User: The target is a two-component response regulator: MKILIVDDESLIRELILQIIDELEDMDIETIEACDGVEGLELIKKEKPDIVLLDIMMPKMSGFEICRILQKEPPSWDMKVVMLTAKGQEIDKQTAKELGVKWYITKPFKIDDIIKLLKELTEVH

The starting nanobody, numbered sequentially like the target, is: EVQLVESGGGLVQAGGSLRLFCAASGFTSSIILTAWLRQAPGKRREWVAYITRRGKIEYADSVRDRFTISRDNAKNTVSLQMNSLKPEDTAIYFCAALVLEDRRIDGSLDYFDHWGQGTQVTVSS

In silico complex, binder last:
Amino acid sequence: MKILIVDDESLIRELILQIIDELEDMDIETIEACDGVEGLELIKKEKPDIVLLDIMMPKMSGFEICRILQKEPPSWDMKVVMLTAKGQEIDKQTAKELGVKWYITKPFKIDDIIKLLKELTEVH
Amino acid sequence: EVQLVESGGGLVQAGGSLRLFCAASGFTSSIILTAWLRQAPGKRREWVAYITRRGKIEYADSVRDRFTISRDNAKNTVSLQMNSLKPEDTAIYFCAALVLEDRRIDGSLDYFDHWGQGTQVTVSS
């Protein structure tokens, strides 16, 4: 399973990587991007199964990436999880328009990341 | 439970050096990342440096090349060597830890479950 982490804060990416590293019984490959342009390039090149996508980033926001993906959907089953900051709430109408189904609010709990990743890897 | 205690703060002239220490006790084997953060008067708390259990190190741009984080596993201590100090480095410095098995929600803008009490660093011009 391939997970792309798109966040401009290196500490946040590292916290997520350490959480993923504790999932020893899952075969997970991780890729990092430090801005939205790099994130979109790596989505196209690496075809990740899951994208953990920050909203506010330099060059291209997480919302802009979601809009592009709505116009040109990936050919594989890619799941996008938005990383939201406290005070940067996404309203329900905007979420529906962007096709956003999953969110994690920063600061996040270790268990919330683990539970979500396990849920997203289950076939239902 | 993990407990963290900072030490080594004080008053120093610009251009000087200080070394901060963060002593960890309790279930320290559960610590997966230790960080130094700081909060200047009237400003948000910001991270300064971190070291992971596997030894990966990173610094904030404002302190890169001046600060060095290191770990002594025998003493369960993480230290921060601060060189070429500037008045802008004046802040309360906190040690914080991410612990996989202990889910305590503490705070606002930070991702850490365990914090020390903080140690004051004052850099005079």
């Amino acid at each position: 399973m391939k997970i792309l982490i798109v966040d401009d804060e290196s500490l946040i990416r590292e916290l997520i990587l350490q959480i993923i590293d504790e999932l020893e019984d899952m075969d997970i490959e991780t890729i990092e991007a430090c801005d939205g342009v790099e994130g979109l390039e790596l989505i196209k090149k690496e075809k990740p199964d899951i994208v953990l996508l920050d909203i506010m980033m330099p060059k291209m926001s997480g919302f802009e990436i979601c809009r592009i993906l709505q116009k040109e959907p990936p050919s594989w089953d890619m799941k996008v999880v938005m990383l939201t900051a406290k005070g940067q709430e996404i309203d329900k109408q905007t979420a529906k328009e962007l096709g956003v189904k999953w969110y994690i609010t920063k600061p996040f709990k270790i268990d919330d990341i683990i539970k979500l990743l396990k849920e997203l890897t289950e076939v239902h | 439970e993990v407990q963290l205690v900072e030490s080594g703060g004080g008053l120093v002239q610009a251009g000087g050096s200080l070394r901060l220490f963060c002593a960890a006790s309790g279930f320290t084997s559960s610590i997966i990342l230790t960080a130094w953060l700081r909060q200047a008067p009237g400003k948000r708390r910001e991270w300064v440096a971190y070291i992971t259990r596997r030894g990966k190190i990173e610094y904030a741009d404002s302190v890169r090349d001046r600060f060095t984080i290191s770990r002594d596993n025998a003493k369960n201590t993480v230290s921060l060597q601060m060189n070429s100090l500037k008045p802008e480095d004046t802040a309360i410095y906190f040690c914080a830890a991410l612990v996989l098995e202990d889910r305590r929600i503490d705070g606002s803008l930070d991702y850490f479950d365990h914090w020390g009490q903080g140690t004051q660093v004052t850099v005079s011009s």

Expert: All structures and outcomes here are computed rather than measured, so real binding may differ.

User: The binder's Ile32, in CDR1, rests against the target's Gln18. Is predicted binding gained or reduced with isoleucine 32 to arginine?

Expert: Gained, by a large predicted margin, and this design becomes the running best. Arg32 still meets Gln18 and adds salt bridges to the target's Asp21 and Glu22. The binder shifts, and its Arg53 and Arg54 give up their own bridges to that pair. A long, positive side chain at position 32 probably suits this acidic stretch of helix because it reaches both carboxylates at once.

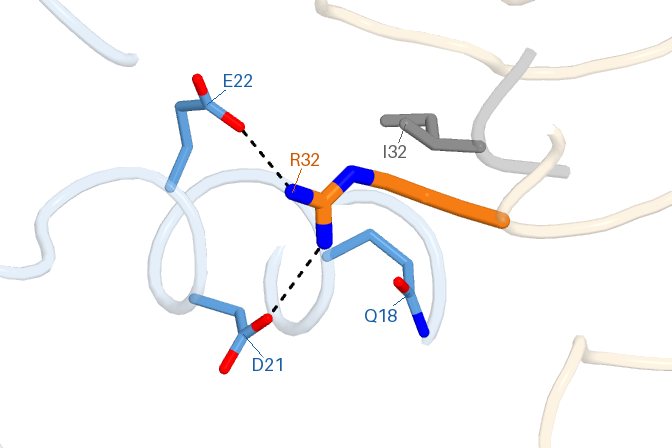
Isoleucine 32 to arginine, with the old side chain gray, the new one orange, and the target's Gln18, Asp21 and Glu22 blue. In every panel, a dashed line is a polar contact in that particular model; a bond that most other predictions lack is treated as absent in the text.

User: In CDR3, Leu98 lies against the target's Leu15 and Gln18. Explain whether leucine 98 to histidine gains or loses predicted affinity compared with the running best.

Expert: It is predicted to lose affinity, so leucine stays. His98 reaches only Leu15, the binder moves, and its Arg32 and Arg103 lose salt bridges to the target's Asp21 and Asp111, respectively. A flat, polar ring probably fits beside Leu15 less well than an aliphatic chain.

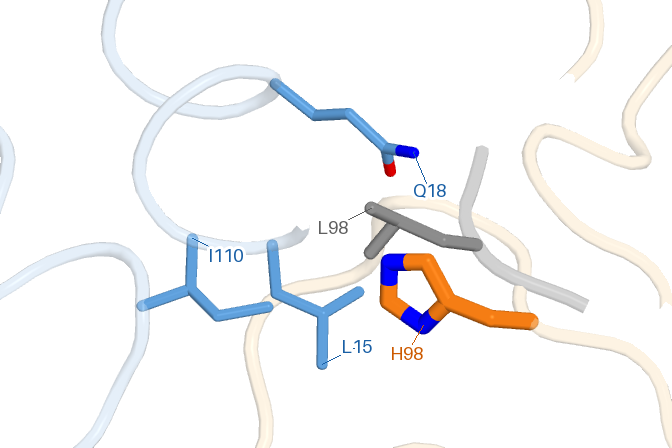
Leucine 98 to histidine, with the target's Leu15, Gln18 and Ile110.

User: Also in CDR3, Ser108 grazes the target's Lys109, and Phe112 touches its Leu11. Would you keep or drop a design with serine 108 to tryptophan and phenylalanine 112 to alanine?

Expert: Drop it; predicted binding suffers. Trp108 finds the target's Leu11 and Leu15, but Ala112 has no lasting contact. The binder's Arg103 loses its bridge to Asp111, and its Tyr111 leaves the target's Phe108. Redistributing bulk may disturb the loop, though neither replacement can be blamed alone.

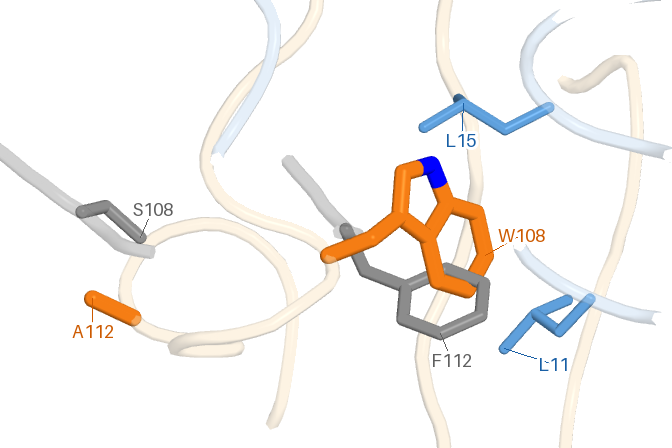
Serine 108 to tryptophan and phenylalanine 112 to alanine near the target's Leu11 and Leu15, with the old binder overlaid on the new pose.

User: Arg103 in CDR3 forms a salt bridge with the target's Asp111 and leans on its Ile114. Is arginine 103 to glycine expected to out-bind the running best?

Expert: No, it falls short in the prediction. Gly103 makes no consistent contact with the target. Removing the side chain removes the charge pair, and glycine may also leave the loop too flexible.

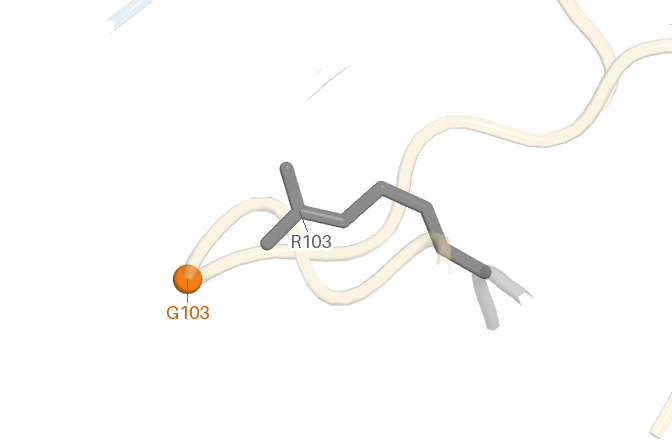
Arginine 103 to glycine, with the old binder overlaid on the new pose and no target residue near enough to draw.

User: Back at the binder's Phe112, which touches the target's Leu11, say what phenylalanine 112 to tyrosine does to the interaction.

Expert: It greatly loosens the modelled interaction. Tyr112 has no steady partner and the pose changes, separating the binder's Arg32 from the target's Asp21 and its Tyr50 from the target's Ser10. The added hydroxyl may be hard to accommodate at the tip of an already large ring.

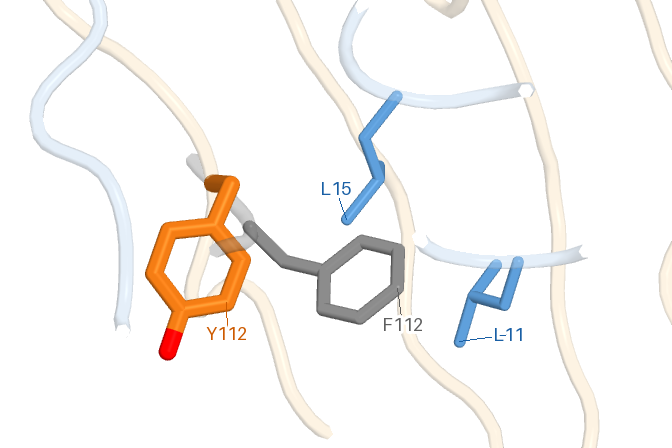
Phenylalanine 112 to tyrosine, with the target's Leu11 and Leu15.

User: The binder's Arg32 engages the target's Gln18, Asp21 and Glu22, while Leu109 in CDR3 just brushes the target's Phe108 and Lys109. Does arginine 32 to tyrosine with leucine 109 to isoleucine hurt binding?

Expert: Yes, it hurts predicted binding badly. The binder cannot be placed reliably, so its new contacts are unknown. Losing the positive charge facing the acidic pair is a plausible cause, but the two replacements are not separated.

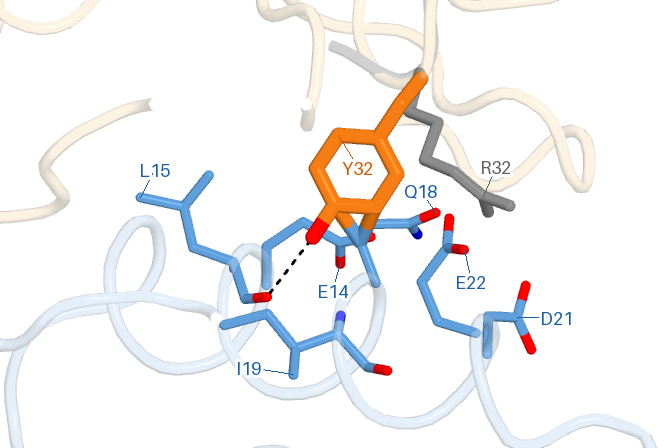
Arginine 32 to tyrosine, with target residues including Gln18, Asp21 and Glu22.

User: Tyr50 in CDR2 hydrogen-bonds to the backbone of the target's Ser10 and touches Ser10, Leu11 and Glu14. The binder's Leu98 meets the target's Leu15 and Gln18. Is binding gained or reduced with tyrosine 50 to arginine and leucine 98 to tyrosine?

Expert: Predicted binding is sharply reduced. No trustworthy arrangement emerges, so contacts cannot explain the result. Arginine may cover Leu11 poorly, or tyrosine may crowd Leu15.

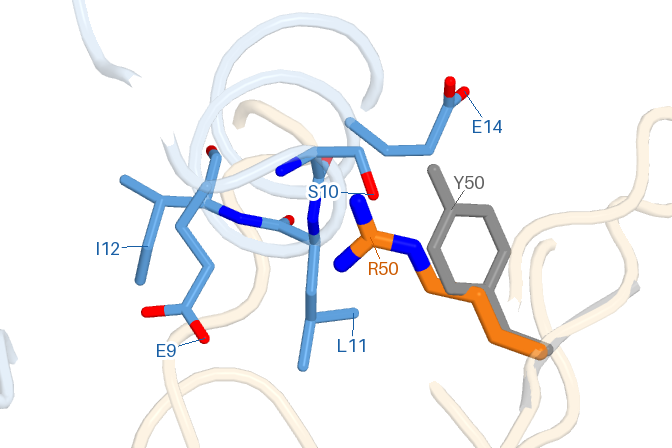
Tyrosine 50 to arginine, overlaid on the earlier design's pose, with target residues including Ser10, Leu11 and Glu14.

User: Thr52 in CDR2 sits against the target's Glu14. Explain whether threonine 52 to histidine gains or loses affinity compared with the running best.

Expert: It is expected to lose a great deal of affinity. This single replacement leaves the binder without a dependable position on the target. Perhaps the space beside the helix admits a small side chain but not a ring.

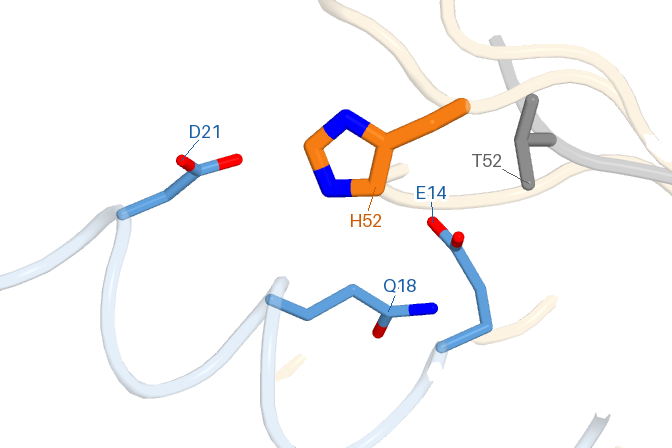
Threonine 52 to histidine, with the target's Glu14, Gln18 and Asp21.

User: The binder's Arg32 touches the target's Gln18 and bridges to its Asp21 and Glu22. Would you keep or drop arginine 32 to histidine?

Expert: Drop it; computed binding suffers. His32 touches Gln18 and Glu22 and hydrogen-bonds to the latter, but both salt bridges go, as does the one from the binder's Arg103 to Asp111. Being shorter and mostly neutral, histidine probably cannot satisfy both acids.

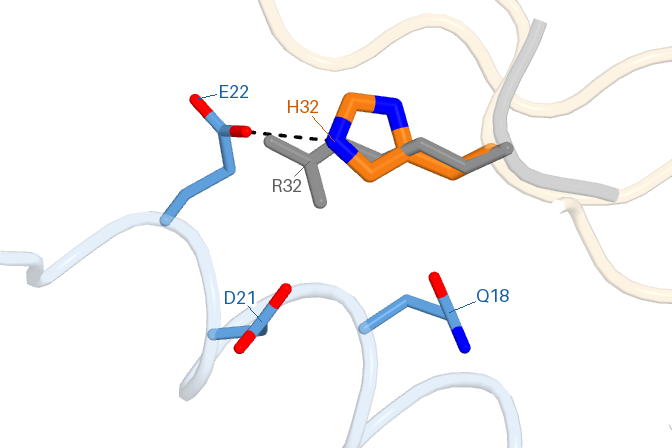
Arginine 32 to histidine, with the target's Gln18, Asp21 and Glu22.

User: The binder's Arg32 has those same partners, and Tyr111 in CDR3 nestles among the target's Ile12, Leu15, Pro107 and Phe108. Can arginine 32 to lysine with tyrosine 111 to glutamate out-bind the running best?

Expert: No, it is predicted to fall far short. Lys32 keeps Gln18 and the Glu22 bridge but misses Asp21, while Glu111 touches only the target's Leu11 and Leu15. A carboxylate against leucines is probably costly, although the lost bridge may contribute too.

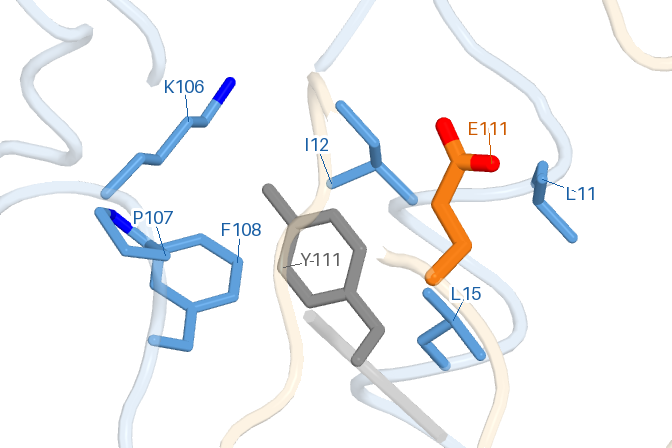
Tyrosine 111 to glutamate, with target residues including Leu11, Ile12, Leu15 and Phe108.

User: The binder's Phe112 still rests on the target's Leu11. Say what phenylalanine 112 to asparagine does to the interaction.

Expert: Nothing notable; the predicted interaction holds, and the running best keeps phenylalanine. Asn112 has no stable contact, but the binder's Leu33 now meets the target's Leu15, and its Trp47 and Tyr50 gain contacts with the target's Ser10. These may compensate. The ring's contact thus looks dispensable, suggesting that tyrosine's trouble here is one of fit.

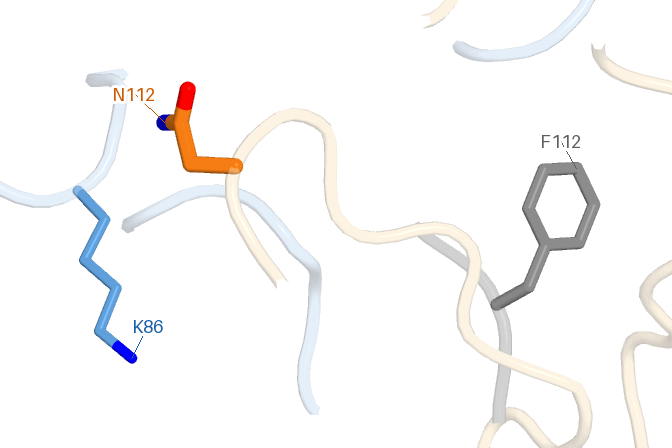
Phenylalanine 112 to asparagine near the target's Lys86, with the old binder overlaid on the new pose.

User: In CDR3, Leu100 contacts the target's Gln18, Ile19, Glu22 and Ile110, and Ser108 skims its Lys109. Does leucine 100 to isoleucine with serine 108 to proline hurt binding?

Expert: No, it helps predicted binding, and both replacements join Arg32 in the running best. Ile100 keeps all those partners except Ile110, while Pro108 has no regular contact. The pose shifts, creating salt bridges from the binder's Arg54 and Asp102 to the target's Asp21 and Lys109, respectively. Meanwhile the binder's Tyr50 releases Ser10 and its Arg103 releases Asp111. Proline and branched isoleucine both restrict the backbone and may set the loop in a useful shape, but neither can take the credit alone.

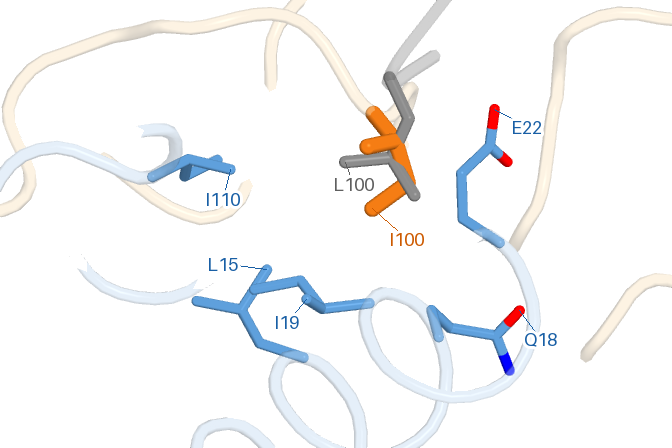
Leucine 100 to isoleucine, with target residues including Gln18, Ile19, Glu22 and Ile110.

User: The binder's Tyr50 now lies across the target's Leu11 and Glu14. Is binding gained or reduced with tyrosine 50 to asparagine?

Expert: Reduced, according to the prediction. Asn50 scarcely reaches Leu11, and the binder's Lys56 no longer presses against Glu14. A small amide probably cannot cover the surface that the aromatic ring does.

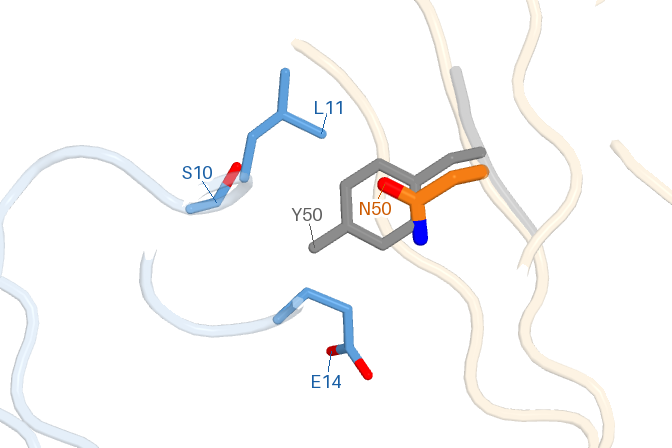
Tyrosine 50 to asparagine, with the target's Ser10, Leu11 and Glu14.

User: Arg104 in CDR3 leans on the target's Pro107. Explain whether arginine 104 to proline gains or loses affinity compared with the running best.

Expert: It loses modelled affinity. Pro104 only brushes the target's Pro107 and Phe108, and the binder's neighboring Arg103 loses both its backbone hydrogen bond and its packing with the target's Ile110. Proline may bend this segment away from the target's backbone.

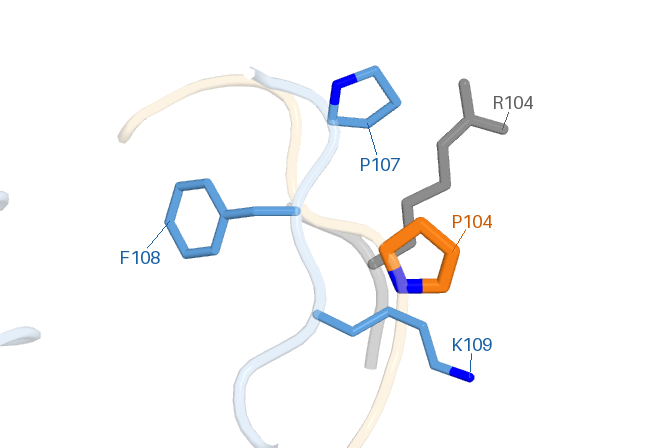
Arginine 104 to proline, with the target's Pro107, Phe108 and Lys109.

User: Lys56 in CDR2 forms salt bridges with the target's Glu14 and Glu32. The binder's Arg103 touches the target's Ile110, and their backbones share a hydrogen bond. Would you keep or drop lysine 56 to asparagine with arginine 103 to valine?

Expert: Drop it; expected binding suffers severely. The placement is too uncertain to read contacts from. Removing two positive charges may weaken attraction to this largely acidic surface, though each replacement's share is unknown.

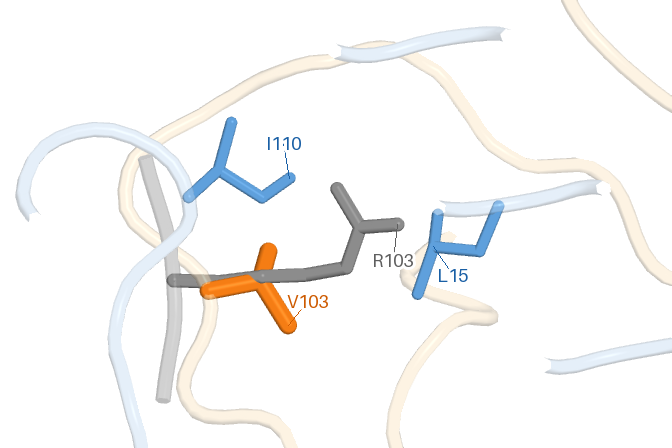
Arginine 103 to valine, with the target's Leu15 and Ile110.

User: With the binder's Arg103 still paired to the target's Ile110, can arginine 103 to aspartate out-bind the running best?

Expert: No, its predicted binding falls far short. Asp103 holds no contact and the binder shifts. Its Asp102 also loses a salt bridge to the target's Lys109 and hydrogen bonds to the backbone of Ile110 and Asp111. Another negative charge near the target's Asp111 may push the segment away.

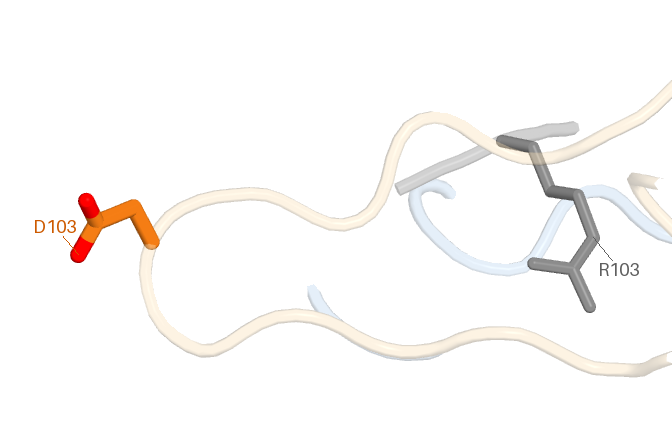
Arginine 103 to aspartate, with the old binder overlaid on the new pose and no target residue within drawing range.

User: Asp102 in CDR3 makes that salt bridge and those hydrogen bonds, while sitting near the like charge of the target's Asp111. Say what aspartate 102 to isoleucine does to the interaction.

Expert: It drastically loosens the computed interaction. Ile102 finds no steady partner, the pose moves, and the binder's Arg103 and Ile105 lose their backbone hydrogen bonds to the target's Ile110 and Phe108. The carboxylate probably anchors this whole stretch, outweighing any repulsion from Asp111.

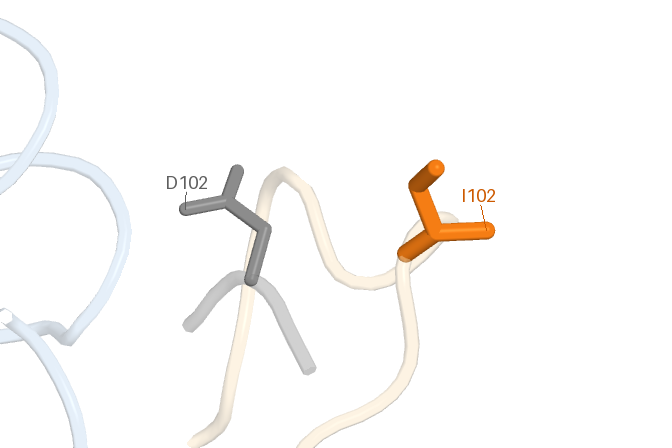
Aspartate 102 to isoleucine, with the old binder overlaid on the new pose and no target residue close enough to show.

User: The binder's Tyr111 now contacts the target's Leu11, Ile12 and Leu15. Does tyrosine 111 to isoleucine hurt binding?

Expert: No, it helps predicted binding, and this design becomes the running best. Ile111 keeps Leu11 and Leu15 but leaves Ile12. Elsewhere in the binder, Trp47 meets the target's Ser10, Tyr50 hydrogen-bonds to its Glu14, and Arg54 settles against its Asp21. A compact hydrophobic side chain may suit the two leucines while letting the rest of the binder sit closer.

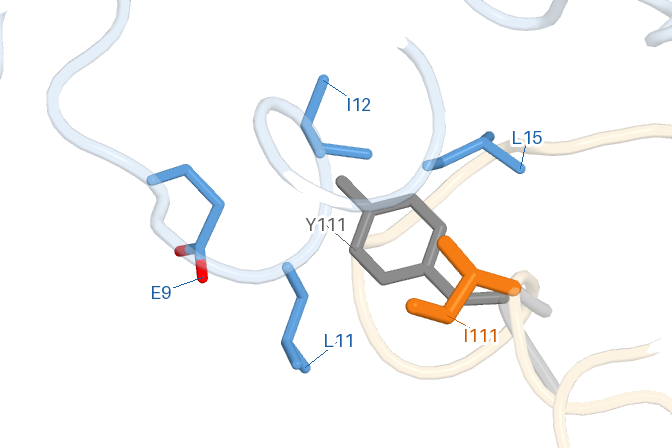
Tyrosine 111 to isoleucine, with the target's Glu9, Leu11, Ile12 and Leu15.

User: Which design is best overall?

Expert: The one carrying Arg32, Ile100, Pro108 and Ile111. It has a confidently modelled interface and is predicted to bind far better than the start: EVQLVESGGGLVQAGGSLRLFCAASGFTSSIRLTAWLRQAPGKRREWVAYITRRGKIEYADSVRDRFTISRDNAKNTVSLQMNSLKPEDTAIYFCAALVIEDRRIDGPLDIFDHWGQGTQVTVSS

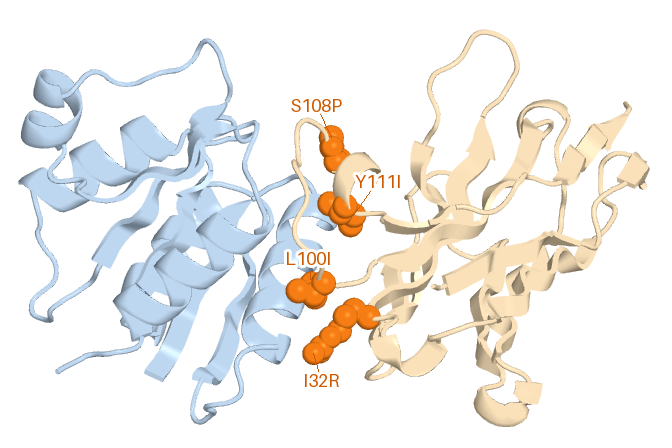
The whole final complex, with the target pale blue, the binder pale orange and the side chains that differ from the start as orange spheres.

User: What does this target want from a binder?

Expert: The predictions favor positive charge facing its acidic residues. Arginine at binder position 32 reaches both Asp21 and Glu22, while the binder's Arg54 pairs with Asp21 and its Lys56 with Glu14 and Glu32.

Along the target's Leu11, Leu15 and Ile19, they favor hydrophobic cover from the binder: tyrosine at 50, leucine at 98, and isoleucine at 111 and 100, the last supported only together with proline at 108. They also favor CDR3 lying along target residues 107 to 111, held by the binder's Asp102 and by backbone hydrogen bonds from its Arg103 and Ile105.

On the binder, the predictions argue against histidine at 32, 52 or 98, asparagine at 50, tyrosine at 112 and, less certainly, an acid at 111. In the anchoring stretch of CDR3, they disfavor a hydrophobic residue in place of Asp102, glycine or an acid at 103, and proline at 104.